Client: What chemical problem does this site on a DUF6922 domain-containing protein from Bacteroidota pose for my antibody Fv?

Target: MKANITVNDFSKHLFWDVDLDRFDLQKHKVQLIHKVLEYGKIEDWNLIKACYGMETIKEVCLNLRSLDPVALSFVATLFKIDKKEFRYYRHKQSVQNYWNS

Starting design: VH: QVQLVQSGAEVKKPGASVKVSCKAFGYTFTSHALHWVRQAPGQGLEWVGWIRPSKGETNYAQKFQGRVTMTRDTSISTAYMELSRLRSDDTAVYYCARRDYDDPDKEIWGQGTMVTVSS VL: DIQMTQSPSSVSASVGDRVTIACRASESVPTSLNWYQQRPGKAPQLLIYAAINLASGVPSRFSGSGSGTDFTLTINSLQPEDFATYYCQQMRPPPVTFGGGTKLEIK

The predicted pose of the binder on its target:
Amino acid sequence: MKANITVNDFSKHLFWDVDLDRFDLQKHKVQLIHKVLEYGKIEDWNLIKACYGMETIKEVCLNLRSLDPVALSFVATLFKIDKKEFRYYRHKQSVQNYWNS
Amino acid sequence: QVQLVQSGAEVKKPGASVKVSCKAFGYTFTSHALHWVRQAPGQGLEWVGWIRPSKGETNYAQKFQGRVTMTRDTSISTAYMELSRLRSDDTAVYYCARRDYDDPDKEIWGQGTMVTVSS
Amino acid sequence: DIQMTQSPSSVSASVGDRVTIACRASESVPTSLNWYQQRPGKAPQLLIYAAINLASGVPSRFSGSGSGTDFTLTINSLQPEDFATYYCQQMRPPPVTFGGGTKLEIK
């Protein structure tokens, strides 16, 4: 994690429902990456790249429980990963496979 | 064990104010925002606003701006919602609820406080 | 403000049935959609968060789907304890808004 980046550097709309005094960039990296992917501006994306690095972002994205299809398409394309490798996709398939075959 | 316990039912006349309390147990009170939600008899849920107990920061639904005040006393782990200039259509059960940023799959609601506004 | 439109307003079903409840947002809310169950005389209880994730202790017969504007709650193999009113709720962006509710009646 890059030393000089704080939660206050990110767009304020990402945190309207969060106590900033308790928000820790390392502890809450999964939640922050998720917020940025779904609601962030390009500046916020550049900040998480600087904070965590692309490998960490990739690992987090693969293991998210839910992700908007637009954001999923973005990260799948960016990392050149089949959507089927994402946890969200496997969870969605599990639910849909209950439907009649 | 995490719990939110609210004050008892209130009966008020139009034009009065009511102050409902919500006392937190089993967690660090300043660690989570508290939401207030109301439900008129036989009706759906309506968000009133939230408070961050650590600094007292608030956000109110537009409908309640100028009539609602949310406060807290961190020394007794208690949040308050005060609604002024009461009208008959403010008759509702008022709930406080805690969301958990660290455990988003858990959420705790108070038991509700019935506020009746009648002439 | 984002309007949440819930349908149907009520449904009557038998134990063992599959029930589907729809929720539509007036604007996109990516995955920021929760479902609540409210039994008569009780506070609402979180059922599903972030569109698809079961809250702690919720039976697997409940599932959520959707993102953006169109969301669905499904109850597979309906049980007697599922008699309740169900609400969808979005919380991004503020203000938090709820659907009008769906009352589920079980024979």
């Amino acid at each position: 994690m890059k030393a000089n980046i704080t939660v206050n550097d990110f767009s304020k709309h990402l945190f309207w429902d969060v106590d900033l005094d308790r928000f820790d960039l390392q502890k809450h990296k999964v939640q922050l990456i998720h917020k940025v992917l779904e609601y962030g501006k390009i500046e916020d994306w550049n900040l998480i790249k600087a904070c965590y690095g692309m490998e960490t972002i990739k690992e987090v994205c693969l293991n998210l429980r839910s992700l908007d299809p637009v954001a999923l398409s973005f990260v799948a394309t960016l990392f050149k990963i089949d959507k089927k490798e994402f946890r969200y996709y496997r969870h969605k398939q599990s639910v849909q496979n209950y439907w009649n075959s | 064990q995490v719990q939110l316990v609210q004050s008892g039912a209130e009966v008020k006349k139009p034009g009065a104010s009511v102050k409902v309390s919500c006392k937190a147990f089993g967690y660090t009170f300043t660690s989570h925002a508290l939401h207030w939600v109301r439900q008129a008899p036989g009706q759906g849920l309506e968000w009133v606003g939230w408070i961050r107990p650590s600094k007292g920061e608030t956000n109110y639904a537009q409908k309640f701006q100028g009539r609602v005040t949310m406060t807290r006393d961190t020394s007794i782990s208690t949040a308050y919602m005060e609604l002024s200039r009461l009208r008959s259509d403010d008759t509702a059960v008022y709930y406080c609820a805690r969301r958990d940023y660290d455990d988003p799959d858990k959420e705790i609601w108070g038991q509700g406080t019935m506020v009746t506004v009648s002439s | 403000d984002i309007q949440m439109t819930q349908s149907p307003s009520s449904v009557s079903a038998s134990v063992g049935d599959r029930v589907t409840i729809a929720c539509r947002a007036s604007e996109s809310v990516p995955t920021s959609l929760n479902w609540y169950q409210q039994r008569p005389g009780k506070a609402p209880q979180l059922l599903i968060y972030a569109a698809i994730n079961l809250a702690s202790g919720v039976p697997s017969r409940f599932s959520g789907s959707g993102s953006g504007t169109d969301f669905t709650l499904t109850i597979n193999s309906l049980q007697p304890e599922d008699f309740a009113t169900y609400y969808c709720q979005q919380m991004r962006p503020p203000p938090v808004t709820f659907g009008g509710g769906t009352k589920l009646e079980i024979k």

Consultant: The binder must cover the target's aromatic Trp16 and Tyr39 while complementing closely spaced opposite charges: acidic Asp17, Asp19 and Asp21 beside basic Arg22 and Lys27. All structures and binding outcomes here are computed, not measured. Numbering runs sequentially along each chain; binder residues are marked heavy or light.

Client: Is it correct that heavy R52Y, S54N and D102Q together outperform the start?

Consultant: Incorrect; predicted binding is far weaker. Heavy Arg52 hydrogen-bonds to the target backbone around Trp16, heavy Ser54 to target Asp19, and heavy Asp102 pairs with target Arg22 and Lys27. The variant cannot be placed reliably, and no mutation can be singled out.

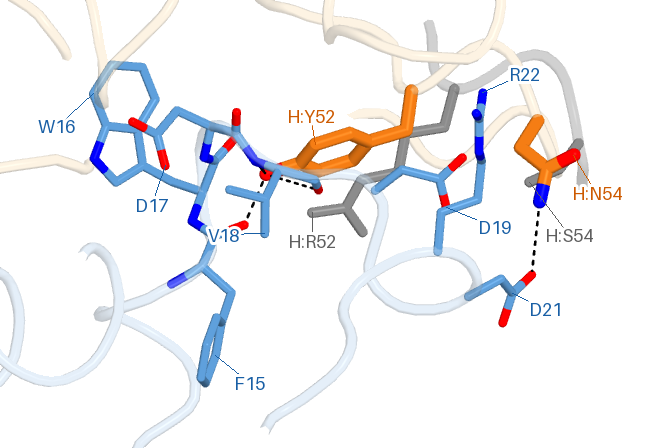
Heavy R52Y and S54N near target Trp16 and Asp19, with old side chains gray, new ones orange and target residues blue. The close-ups each come from a single predicted structure, whose polar contacts are dashed; the description keeps to bonds found in a majority of the models.

Client: True or false: light P93G strengthens binding.

Consultant: True, predicted binding improves greatly, making this the working design. The proline has no steady contact, and glycine only grazes target Trp16. However, the light Arg92 backbone now hydrogen-bonds to that tryptophan, and light Ser67 to target Asp68. Added flexibility may let the loop settle better.

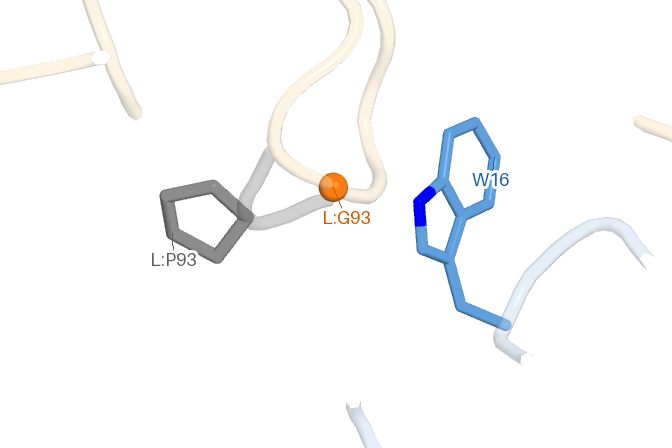
Light P93G beside target Trp16.

Client: Where does heavy S31Q with light S32L and P94Y stand?

Consultant: Far behind the working design in predicted binding. The original residues meet target Arg22, Tyr39 and Trp16 respectively. Larger replacements may crowd the interface, but there is no dependable structure to confirm that.

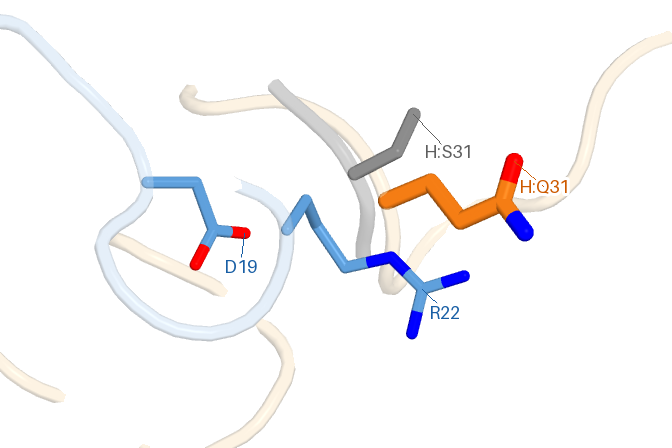
Heavy S31Q near target Asp19 and Arg22.

Client: Could heavy S31D, S54R, Y101F and D102E weaken the interaction?

Consultant: Unlikely; they are expected to strengthen it, and all carry forward. Heavy Asp31 adds a salt bridge to target Arg22, and heavy Arg54 turns a hydrogen bond with target Asp19 into a salt bridge. Heavy Phe101 still lies against target Val18, Phe23 and His28, while heavy Glu102 reaches target Arg22 as well as Lys27. Charge matching plausibly helps, though the mutations share the credit.

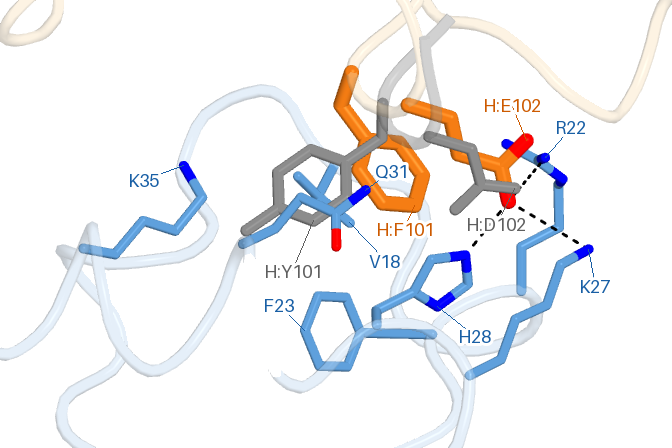
Heavy Y101F and D102E among target Val18, Arg22, Phe23, Lys27 and His28.

Client: Gain, loss or no change from heavy R52G and E102Q with light S32D and R92E?

Consultant: A large predicted loss, with no trustworthy bound arrangement. The heavy mutations remove groups that bond to the target backbone and pair with target Lys27. The light mutations put acids at positions facing target Tyr39, where neighboring Glu38 might repel them.

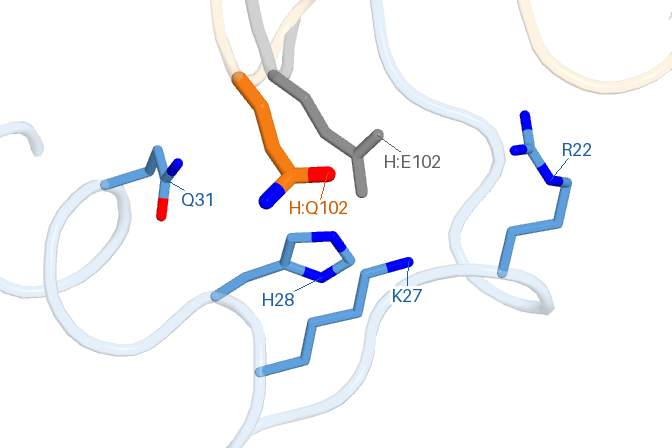
Heavy E102Q near target Arg22, Lys27 and His28.

Client: Is it correct that heavy A33N, R52N and K106N outperform the working design?

Consultant: Correct, by prediction, and all are kept. Heavy Asn33 hydrogen-bonds to the target Asp17 backbone, where alanine has no steady contact. Heavy Asn52 exchanges arginine's backbone bonds for a bond to target Asp19, and heavy Arg54 gains a salt bridge with target Asp21. Heavy position 106 makes no steady contact either way. The reorganized polar network probably explains the gain.

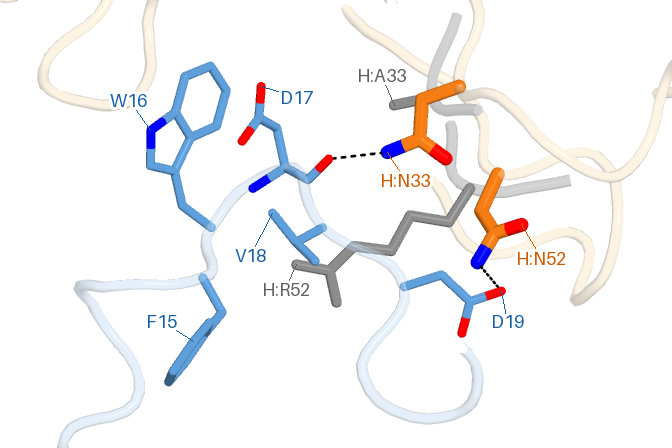
Heavy R52N and A33N beside target Asp17 and Asp19.

Client: True or false: heavy R54Y strengthens binding.

Consultant: False; modelled binding weakens, so arginine stays. Tyrosine still leans on target Arg22 but gives up the salt bridges to Asp19 and Asp21, suggesting that this acidic patch rewards positive charge.

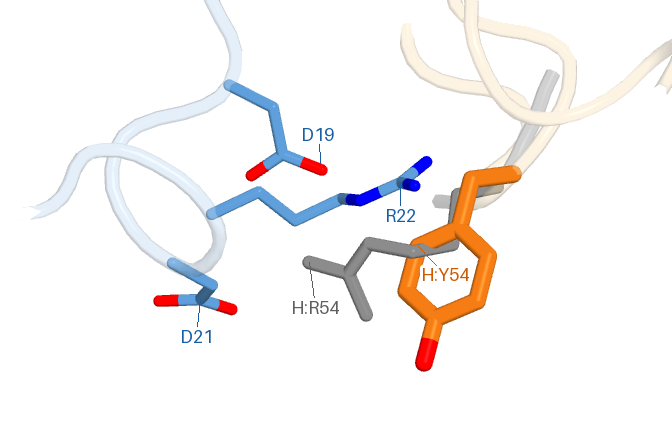
Heavy R54Y near target Asp19, Asp21 and Arg22.

Client: Where does light P94D stand against the working design?

Consultant: Behind it, in the prediction. Both residues touch target Trp16, but a carboxylate probably pays more to shed water against that ring. Light Met91 also loses its packing there, and light Val29 its backbone bond to target Tyr39.

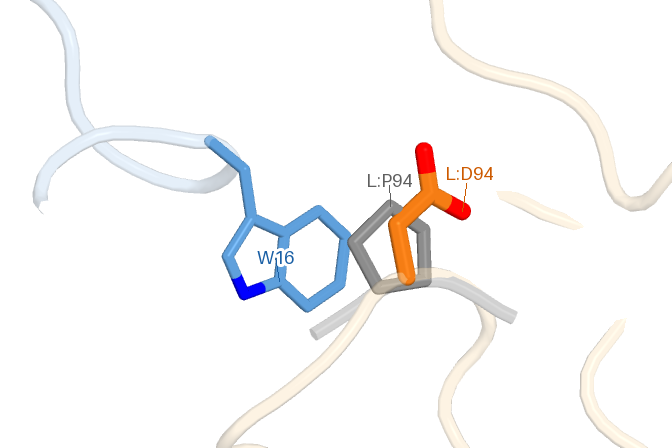
Light P94D beside target Trp16.

Client: Could light P30L weaken the interaction?

Consultant: Yes, it is predicted to weaken it greatly. Leucine touches target Glu38, Tyr39 and Asp68 just as proline does, so the contacts do not explain this. Proline's rigidity may support the loop's shape.

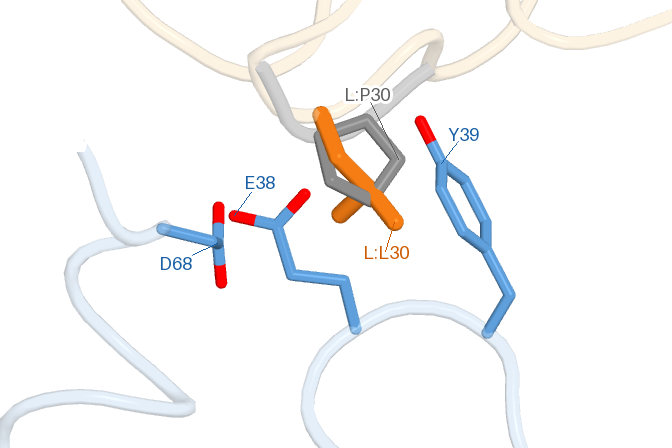
Light P30L against target Glu38, Tyr39 and Asp68.

Client: Gain, loss or no change from heavy L34I?

Consultant: Essentially no computed change, and leucine stays. Neither side chain steadily engages the target, and a new contact between light Asn53 and target Arg65 brings no evident benefit.

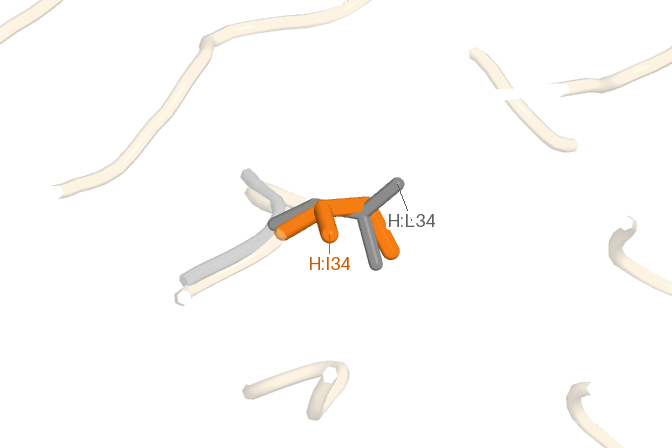
Heavy L34I, with no target residue close enough to draw.

Client: Is it correct that light S32A outperforms the working design?

Consultant: Incorrect; predicted binding is on par, so serine remains. Serine hydrogen-bonds to target Tyr39; alanine rests against it and bonds through its backbone, while light Val29 loses its own bond there. The serine hydroxyl appears dispensable.

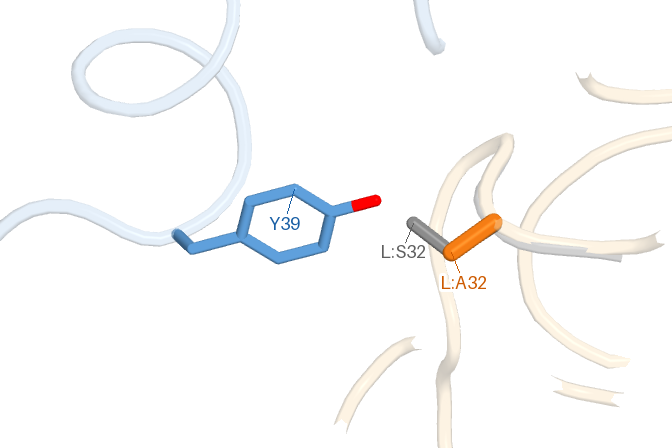
Light S32A beside target Tyr39.

Client: True or false: heavy R54S with light I52V, M91E and G93P strengthens binding.

Consultant: False; predicted binding falls sharply. Heavy Ser54 loses the salt bridges to target Asp19 and Asp21. Light Val52 only skims target Ser66 and Tyr88, where isoleucine nestles, and light Glu91 trades packing against target Trp16 for a like charge near Asp17. This round also reverses the helpful glycine mutation, so several causes may combine.

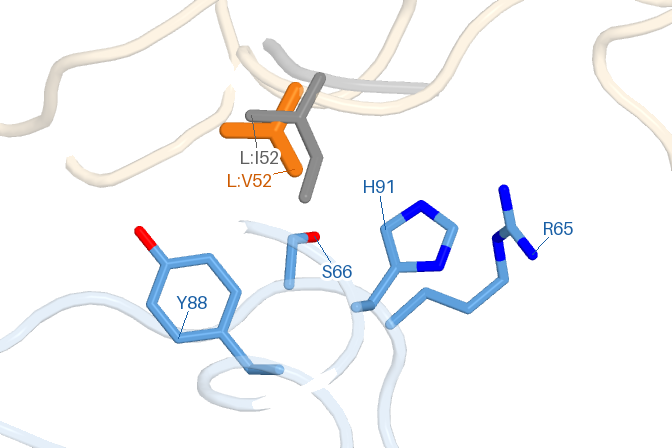
Light I52V near target Ser66, Tyr88 and His91.

Client: Where do heavy D31E and N33Y with light R92Y stand?

Consultant: Behind the working design, as modelled. Heavy Glu31 loses the salt bridge to target Arg22, and heavy Tyr33 bonds to the target backbone at Asp19 instead of Asp17. Light Tyr92 preserves arginine's contacts, but other light-chain hydrogen bonds to target Trp16 and Tyr39 disappear. These losses may outweigh heavy Tyr33's added packing.

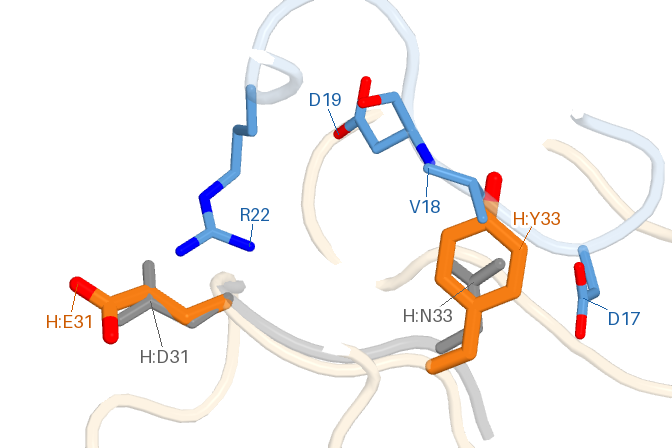
Heavy N33Y and D31E near target Asp17, Asp19 and Arg22.

Client: Could heavy H35D with light S32Y, M91V and P94F weaken the interaction?

Consultant: Yes, weakening is predicted. Light Tyr32 extends beyond target Tyr39 to His34, Lys35 and Glu38, and light Phe94 still touches target Trp16. But light Val91 and heavy Trp50 lose their hold on that tryptophan, and heavy Asp35 lacks histidine's faint contact with it. Uncovering the ring may cost more than the new contacts return.

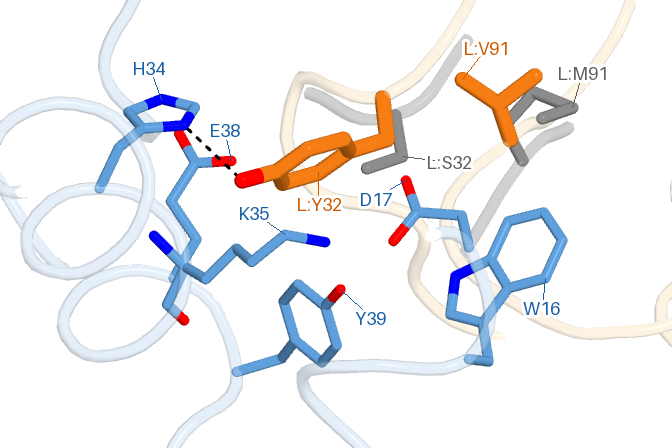
Light S32Y and M91V near target Trp16, His34, Lys35 and Tyr39.

Client: Gain, loss or no change from heavy T30R and H35I with light P30V?

Consultant: A predicted loss. Heavy position 30 shifts from brushing target Arg22 to brushing Asp19, heavy Ile35 no longer grazes target Trp16, and light Val30 retains proline's contacts. Elsewhere, heavy Asn52 loses its bond to target Asp19, and heavy Arg54 its bridge to target Asp21. The disturbed network or the missing proline could be responsible.

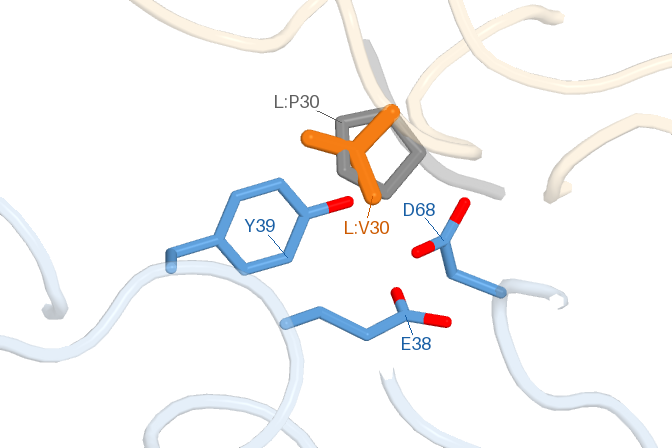
Light P30V against target Glu38, Tyr39 and Asp68.

Client: Is it correct that heavy R54Y and E102W with light S32M and R92F outperform the working design?

Consultant: Incorrect; predicted binding is far weaker, with no credible placement. The heavy mutations remove charges that pair with target Asp19, Asp21 and Lys27, and the light ones replace residues meeting target Tyr39. Heavy R54Y is unfavorable alone; the others' contributions are unresolved.

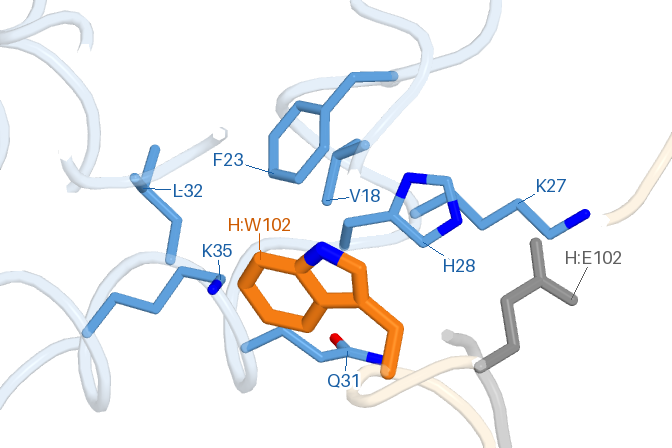
Heavy E102W, laid onto the working design's pose, near target Lys27, His28 and Gln31.

Client: Which design is best overall?

Consultant: The one carrying light P93G and heavy S31D, A33N, R52N, S54R, Y101F, D102E and K106N. Its predicted binding is far better than the start's, and its interface is modelled confidently.

Final design: VH: QVQLVQSGAEVKKPGASVKVSCKAFGYTFTDHNLHWVRQAPGQGLEWVGWINPRKGETNYAQKFQGRVTMTRDTSISTAYMELSRLRSDDTAVYYCARRDFEDPDNEIWGQGTMVTVSS VL: DIQMTQSPSSVSASVGDRVTIACRASESVPTSLNWYQQRPGKAPQLLIYAAINLASGVPSRFSGSGSGTDFTLTINSLQPEDFATYYCQQMRGPPVTFGGGTKLEIK

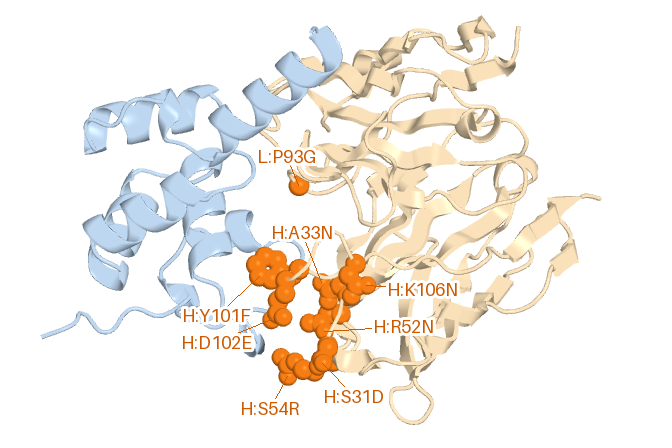
The whole final complex, target pale blue and binder pale orange, with side chains that differ from the start as orange spheres.

Client: What does this target want from a binder?

Consultant: The predictions favor nonpolar cover for target Trp16 from heavy Trp50 and light Met91, Pro94 and Val96, with flexible light Gly93 nearby. Around target Tyr39, they favor light Pro30 and a small residue, serine or alanine, at light 32.

They also favor matched charges: heavy Arg54 against target Asp19 and Asp21, heavy Asp31 against target Arg22, and heavy Glu102 against target Lys27. Heavy Asn33 and Asn52 supply hydrogen bonds, while heavy Phe101 and light Ile52 supply hydrophobic surface. Of these charged, polar and packing choices, only heavy Arg54 is supported by an isolated mutation.

The predictions argue against acids at the light positions covering target Trp16, removing paired charges, replacing light Pro30, or restoring proline at light 93.